The target is a DUF4158 domain-containing protein from Actinomycetota.

Target sequence: MIACWTLIEADWTLLGNKTGPRRLGFALSLKFFELEARFPRHAGEIPQAAVEYVASQVKADAGMLASYRFSGRTFEYHRAQIRRASGFRERPLCSTLAN

Starting minibinder sequence: SLSLKEKMDLVFKEFMEIDEAGEVSYESLEKLQKKYGFGKLFKKAGAKEDAEVAQGRNTMASVDDMFDDYDELVEANPENAAAIEAKIMKELAN

All structures and binding effects described here are computed predictions, and none has been measured.

Problem: How does the starting binder fare with Phe12Arg/Glu20Gln/Phe67Met?

Solution: It ranks lower. Originally, Phe12 in binder helix 1 rests against target Arg73 and Glu76, Glu20 in the same helix grazes target Arg84, and Phe67 in helix 5 lies against target Arg73, Thr74 and Tyr77. The variant cannot be placed reliably, so its contacts are unknown. Removing aromatic rings and adding positive charge near target Arg73 may both hurt.

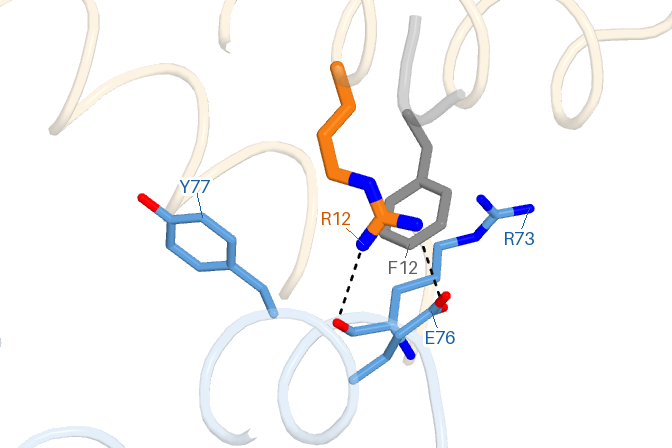
Phe12Arg near target Arg73, Glu76 and Tyr77, with the old side chain gray, the new one orange and target residues blue. Here and below, any dashes link polar atoms that lie close in one sampled model; only those that persist from model to model count as bonds in the text.

Problem: What does Arg57Pro/Phe67Tyr, both in helix 5, do to the starting binder?

Solution: Predicted affinity decreases, and no dependable pose emerges. Binder Arg57 had a backbone hydrogen bond to target Asn17. Proline could distort that backbone, while tyrosine adds a hydroxyl that may not suit the snug site of binder Phe67. The starting design remains the running best.

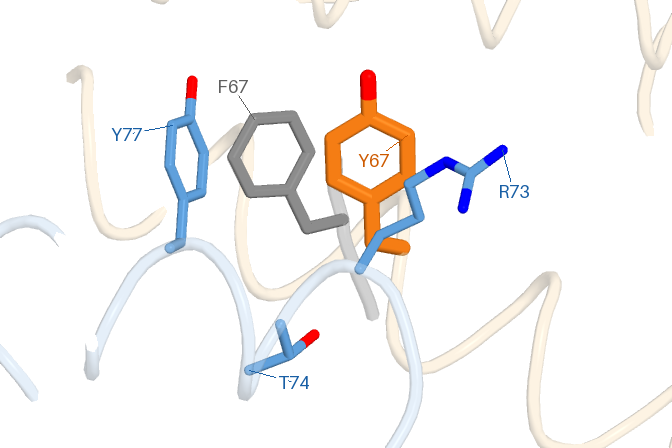
Phe67Tyr beside target Arg73, Thr74 and Tyr77.

Problem: What follows from Ser62Asp/Asp64Leu, also in helix 5?

Solution: This design ranks far higher and becomes the running best. Binder Ser62 had no consistent contact, whereas Asp62 forms a salt bridge with target Arg22. Binder Asp64 had paired with target Lys18 and Arg22 and hydrogen-bonded to His78; Leu64 instead nestles against target Arg73 and Tyr77.

The pose shifts. Binder Met60 and Val63 leave target Tyr77, while binder Asp19 and Arg57 reach it. The pair plausibly divides the work, with aspartate serving the charged site and leucine covering the aromatic ring and the arginine's carbon chain. Neither can be credited alone, and both are carried forward.

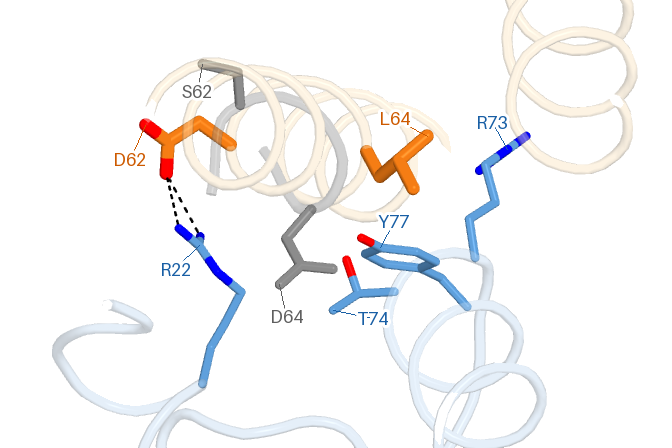
Asp64Leu and Ser62Asp with target Arg22, Arg73, Thr74 and Tyr77, the old binder laid onto the new pose.

Problem: How does the running best respond to Met16Lys/Asp19Glu in helix 1 with Gln55Glu in helix 4?

Solution: It is predicted to bind much more weakly. Binder Met16 lay against target Glu76 and Tyr77, but Lys16 offers only a salt bridge to Glu76. Binder Glu19 hydrogen-bonds to target Tyr77 and gives up the aspartate's bridge to target Arg84. Binder position 55 skims target Asn17 either way. The new ion pair may be poor compensation for lost nonpolar cover.

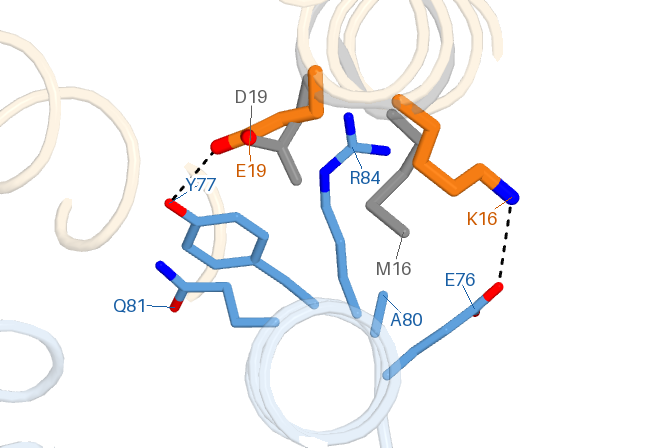
Asp19Glu and Met16Lys with target Glu76, Tyr77 and Arg84.

Problem: What happens with Phe15Asn in helix 1 and Leu64Gly/Glu72Phe in helix 5?

Solution: The design ranks far lower, with no trustworthy pose. Binder Phe15 and Leu64 both covered target Tyr77, and binder Glu72 paired with target Arg69. Asparagine and glycine probably strip away hydrophobic packing, and phenylalanine cannot form a salt bridge.

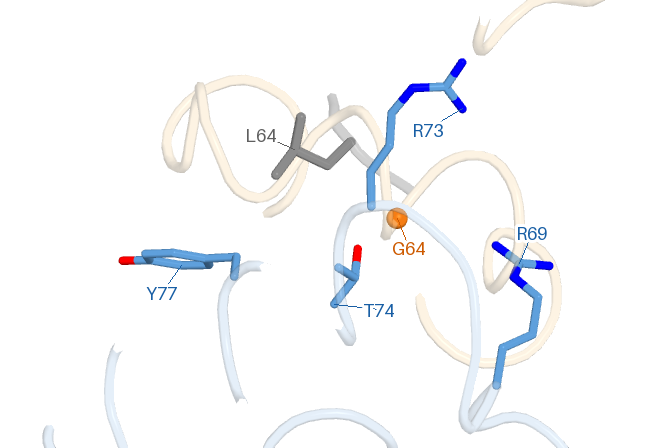
Leu64Gly near target Arg73, Thr74 and Tyr77, the variant laid onto the earlier pose.

Problem: What is the effect of Met16Tyr in helix 1 plus Asp62Gln/Asp69Trp in helix 5?

Solution: These mutations are predicted to impair binding severely, and the binder's placement is uncertain. Binder Asp62 and Asp69 had paired with target Arg22 and Arg69, respectively, and neutral replacements forfeit that attraction. Tyrosine may also fit poorly where the flexible binder Met16 met target Glu76 and Tyr77.

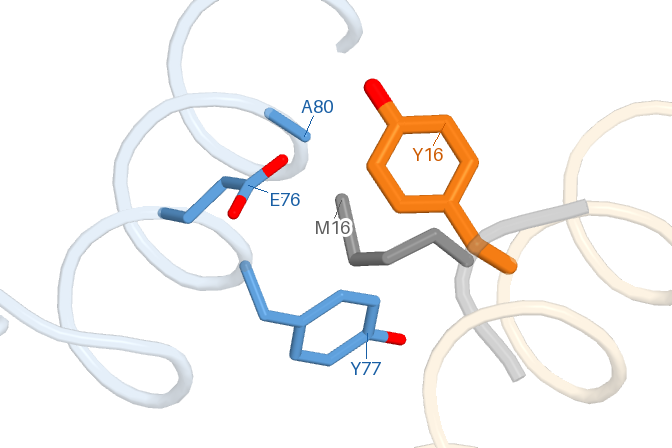
Met16Tyr beside target Glu76, Tyr77 and Ala80.

Problem: Where does Leu64Met/Asp65Gln/Asp68Trp, all in helix 5, rank?

Solution: It ranks far lower, and the prediction settles on no reliable complex. Binder Asp65 had linked target Arg22, Arg69 and Thr74, while binder Asp68 engaged both the charge of target Arg73 and the backbone of Arg73 and Thr74. Losing these compact carboxylates is a likely cause, although methionine may also disturb the packing of binder Leu64.

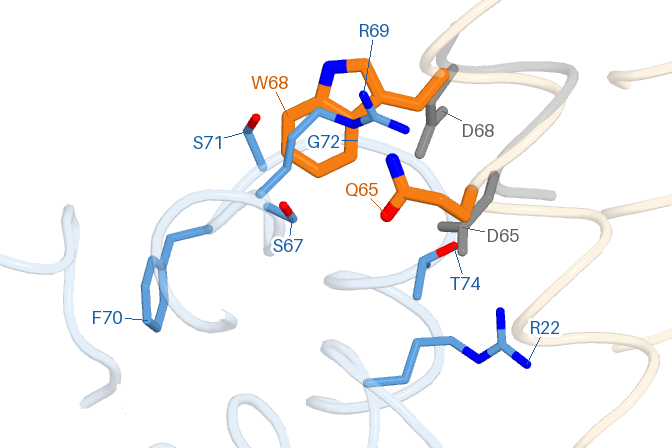
Asp68Trp and Asp65Gln near target Arg22, Arg69, Gly72 and Thr74, the variant laid onto the earlier pose.

Problem: What comes of Asp65Ser/Phe67Ser in helix 5?

Solution: Predicted affinity decreases sharply. Binder Ser65 has a backbone hydrogen bond to target Thr74 but no salt bridge to target Arg22. Binder Ser67 still touches and hydrogen-bonds to target Arg73, with much less surface than phenylalanine offered. Small polar groups seem unable to replace the charge and the ring together.

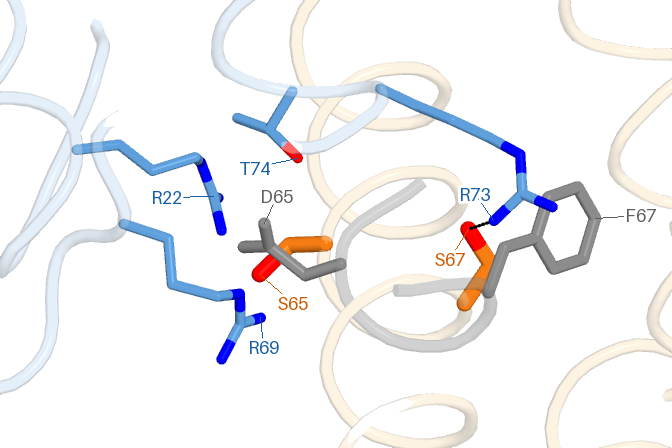
Asp65Ser and Phe67Ser with target Arg22, Arg69, Arg73 and Thr74.

Problem: How does Ala61Gly/Phe67Trp/Asp69Glu in helix 5 compare with the running best?

Solution: It is predicted to bind far more weakly. Binder Ala61 sat against target Arg22, Phe67 against target Arg73, and Asp69 paired with target Arg69. Each replacement makes only glancing contact. Glycine may also loosen the helix, and the other mutations suggest that keeping aromatic character or charge does not ensure a fit.

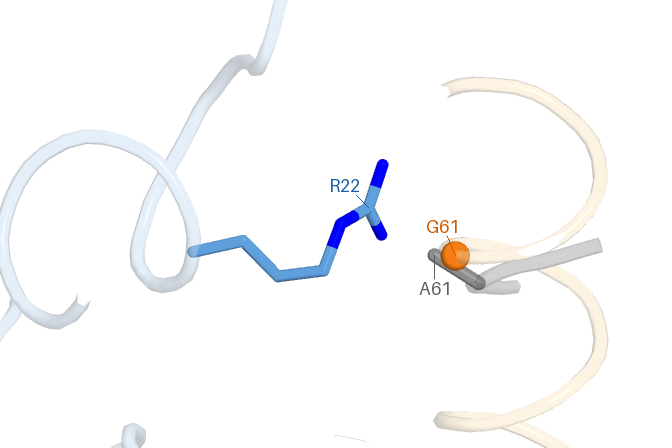
Ala61Gly beside target Arg22.

Problem: What does Asn58Gln/Asp62Pro/Asp68Asn do in helix 5?

Solution: The ranking falls steeply. Binder Gln58 still hydrogen-bonds to target Asn17 but loses the asparagine's bond to that residue's backbone. Binder Pro62 cannot pair with target Arg22 and may strain the helix. Binder Asn68 retains hydrogen bonds to target Arg73 without the salt bridge. Lost charge is a plausible part of the cost.

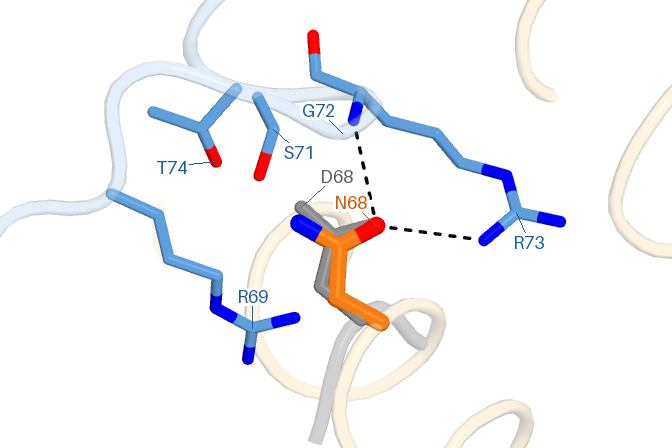
Asp68Asn with target Gly72, Arg73 and Thr74.

Problem: What results from Phe15Tyr/Gln55Glu/Asp65Glu, in helices 1, 4 and 5?

Solution: This design ranks lower. Binder Tyr15 adds a hydrogen bond to target Tyr77, but binder Met16 and Arg57 lose contact with that residue. Binder Glu55 remains peripheral. Binder Glu65 preserves the bridge to target Arg22 yet drops the hydrogen bonds to target Arg69 and Thr74, suggesting that side-chain length matters alongside charge.

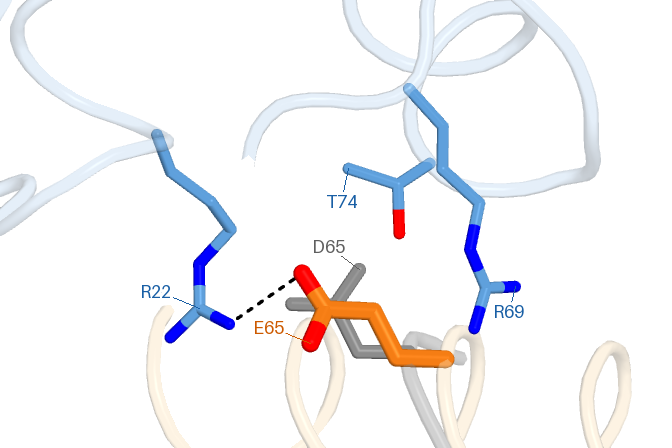
Asp65Glu with target Arg22, Arg69 and Thr74.

Problem: How does Phe15Leu/Asp19Ile in helix 1 affect the prediction?

Solution: It is predicted to impair binding greatly. Binder Leu15 still meets target Tyr77, as phenylalanine did. Binder Ile19 lies against target Tyr77 and Ala80 but has no bridge to target Arg84, and binder Arg57 loses its hydrogen bond to Tyr77. Extra nonpolar contact apparently fails to offset the lost ring and polar interactions.

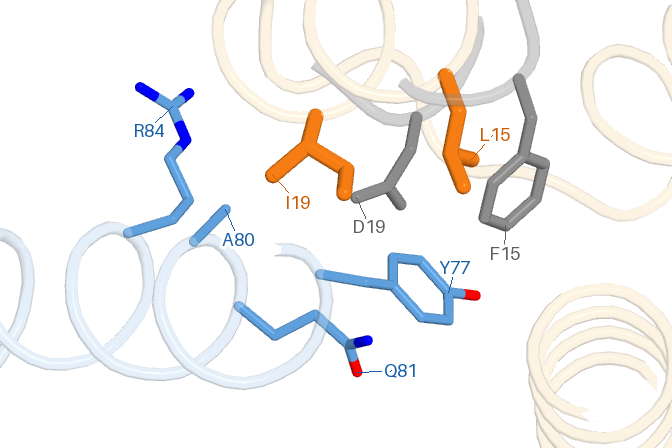
Asp19Ile and Phe15Leu with target Tyr77, Ala80 and Arg84.

Problem: What is the outcome of Phe12Ile/Asp19Glu in helix 1?

Solution: The design ranks much lower. Binder Ile12 keeps contact with target Arg73 but not Glu76. Binder Glu19 hydrogen-bonds to target Tyr77, losing the packing there and the bridge to target Arg84. The pose shifts, and binder Asn58 loses its hydrogen bonds to target Asn17, so the cost may be spread across the interface.

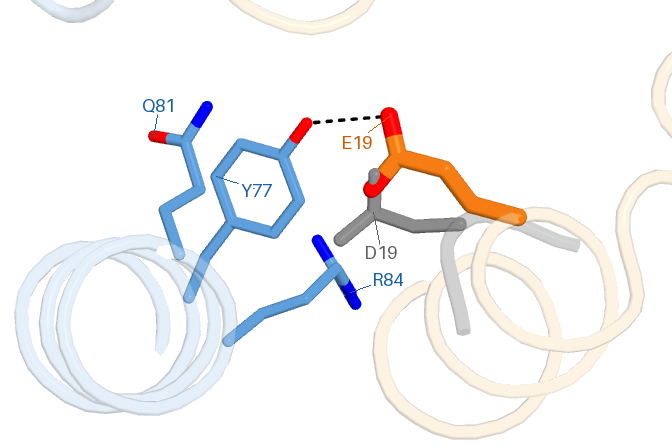
Asp19Glu with target Tyr77, Gln81 and Arg84.

Problem: How does the binder fare with Glu20Asp/Arg57Gln/Pro78Glu, in helix 1, helix 5 and a loop?

Solution: Predicted affinity decreases. Binder position 20 only brushes target Arg84 before and after, and position 78 has no lasting target contact. Binder Gln57 loses the arginine's hydrogen bond to target Tyr77, and neighboring binder Asn58 loosens its hold on target Asn17. These losses may explain the drop.

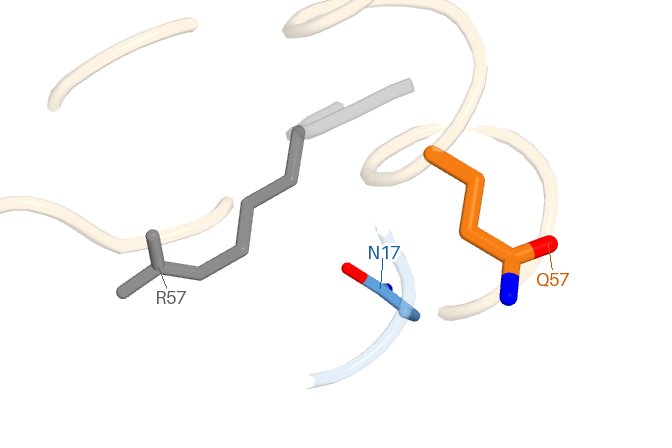
Arg57Gln near target Asn17, the old binder laid onto the new pose.

Problem: What does Asp62Lys/Leu64Ile in helix 5 do?

Solution: The binder is predicted to bind far more weakly. Its Ile64 contacts target Arg73 and Tyr77 as leucine did, but its Lys62 abandons the bridge to target Arg22 and merely grazes target Asn17. Charge reversal near an arginine is the likelier culprit, though isoleucine's branching could contribute.

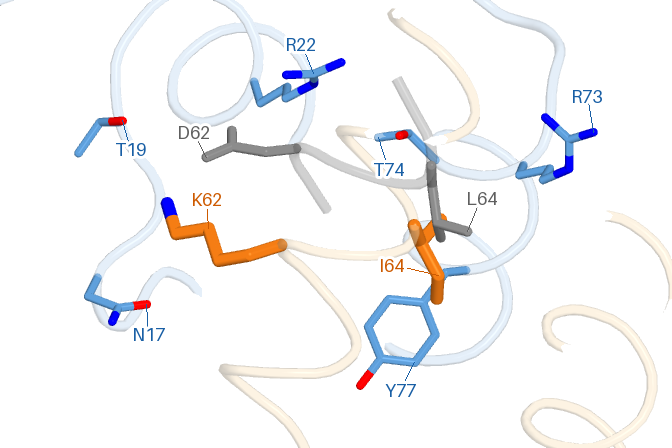
Leu64Ile and Asp62Lys with target Asn17, Arg22, Arg73 and Tyr77.

Problem: What follows from Phe12Leu/Met16Ile in helix 1 with Asp71Glu in helix 5?

Solution: This design ranks higher and becomes the running best, with all three mutations carried forward. Binder Leu12 preserves the contacts with target Arg73 and Glu76. Binder Ile16 keeps target Tyr77 and trades Glu76 for Ala80, a natural partner for a nonpolar side chain. Binder Glu71 maintains the salt bridge to target Arg73.

Nearby, binder Met8 reaches target Arg73, Asp19 hydrogen-bonds to target Tyr77, and Glu20 takes over the pairing with target Arg84 from Asp19. Helix 1 may sit more snugly, but no mutation's share is isolated.

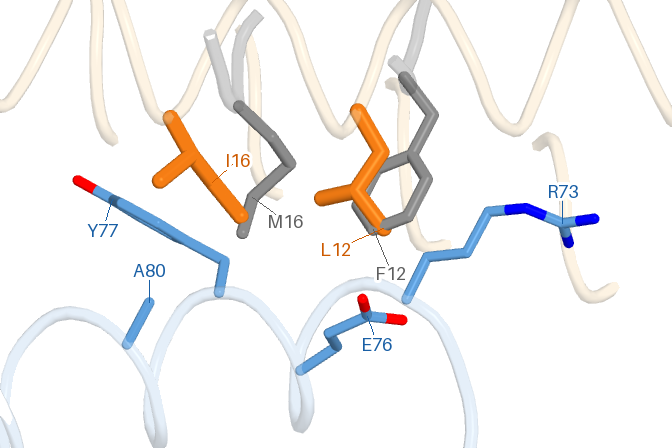
Met16Ile and Phe12Leu with target Arg73, Glu76, Tyr77 and Ala80.

Problem: How does this running best respond to Glu20Gln in helix 1 and Asp68Lys in helix 5?

Solution: Predicted affinity decreases greatly. Binder Gln20 loses the salt bridge to target Arg84. Binder Asp68 had paired with target Arg69 and Arg73 and hydrogen-bonded to the Arg73 backbone; Lys68 instead puts positive charge near target Arg69. Attraction has probably turned into repulsion.

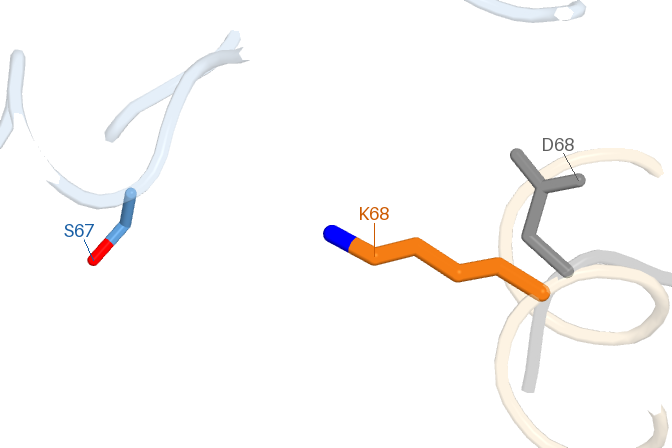
Asp68Lys near target Ser67, the old binder laid onto the new pose.

Problem: What happens when Glu20Gln is combined with Asp62Met/Phe67Leu in helix 5?

Solution: The design ranks far lower. Binder Gln20 stays against target Arg84 without a salt bridge, Met62 hardly reaches target Arg22, and Leu67 loses steady contact with target Arg73. Each of these arginines is left without an acidic or aromatic partner it had before, which likely explains the result.

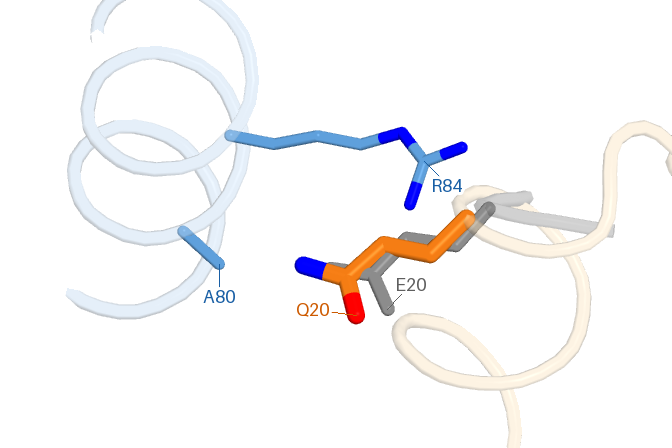
Glu20Gln with target Ala80 and Arg84.

Problem: What is the effect of Asp9Glu in helix 1 with Asp65Ala in helix 5?

Solution: The pair is predicted to impair binding strongly. Binder Glu9 keeps the bridge to target Arg73 but approaches the like-charged target Glu76. Binder Ala65 can neither pair with target Arg22 nor hydrogen-bond through its side chain to target Thr74, and binder Asp68 loses its bridge to target Arg73. Both mutations could contribute.

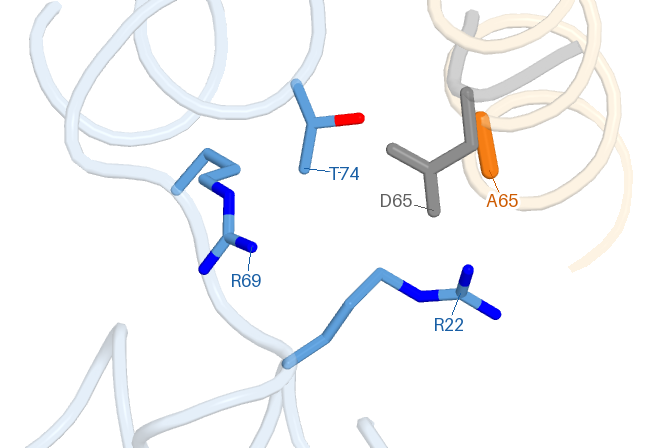
Asp65Ala with target Arg22, Arg69 and Thr74.

The best design overall carries Phe12Leu/Met16Ile/Ser62Asp/Asp64Leu/Asp71Glu. It ranks far higher than the start, and its interface is predicted with confidence.

Final sequence: SLSLKEKMDLVLKEFIEIDEAGEVSYESLEKLQKKYGFGKLFKKAGAKEDAEVAQGRNTMADVLDMFDDYEELVEANPENAAAIEAKIMKELAN

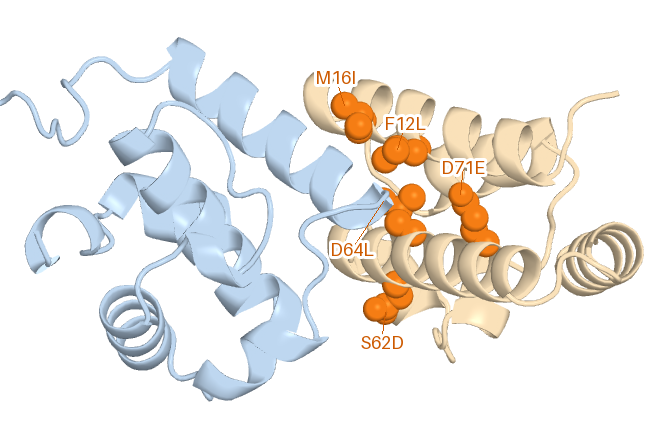
The final complex, with the target pale blue, the binder pale orange and side chains that differ from the start as orange spheres.

For this target, the predictions favor acidic side chains facing its arginines. Binder Asp62 and Asp65 pair with target Arg22, Asp68 and Asp69 with target Arg69, Asp9, Asp68 and Glu71 with target Arg73, and Glu20 with target Arg84. Short aspartates seem especially suited to binder positions 65 and 68, where they also hydrogen-bond to target Thr74 and the Arg73 backbone. Binder Asn58 and Asp19 add hydrogen bonds to target Asn17 and Tyr77, respectively.

The predictions also favor well-fitted nonpolar packing: binder Met8, Leu12, Leu64 and Phe67 against target Arg73, Phe15 and Ile16 against target Tyr77, and the small Ala61 against target Arg22.

They disfavor neutralizing or reversing the acids at binder positions 62, 65 and 68, replacing Phe15, Leu64 or Phe67, and putting glycine or proline into helix 5. Even conservative swaps can lose contacts. Every design changes several residues at once, so these preferences are inferred from combinations.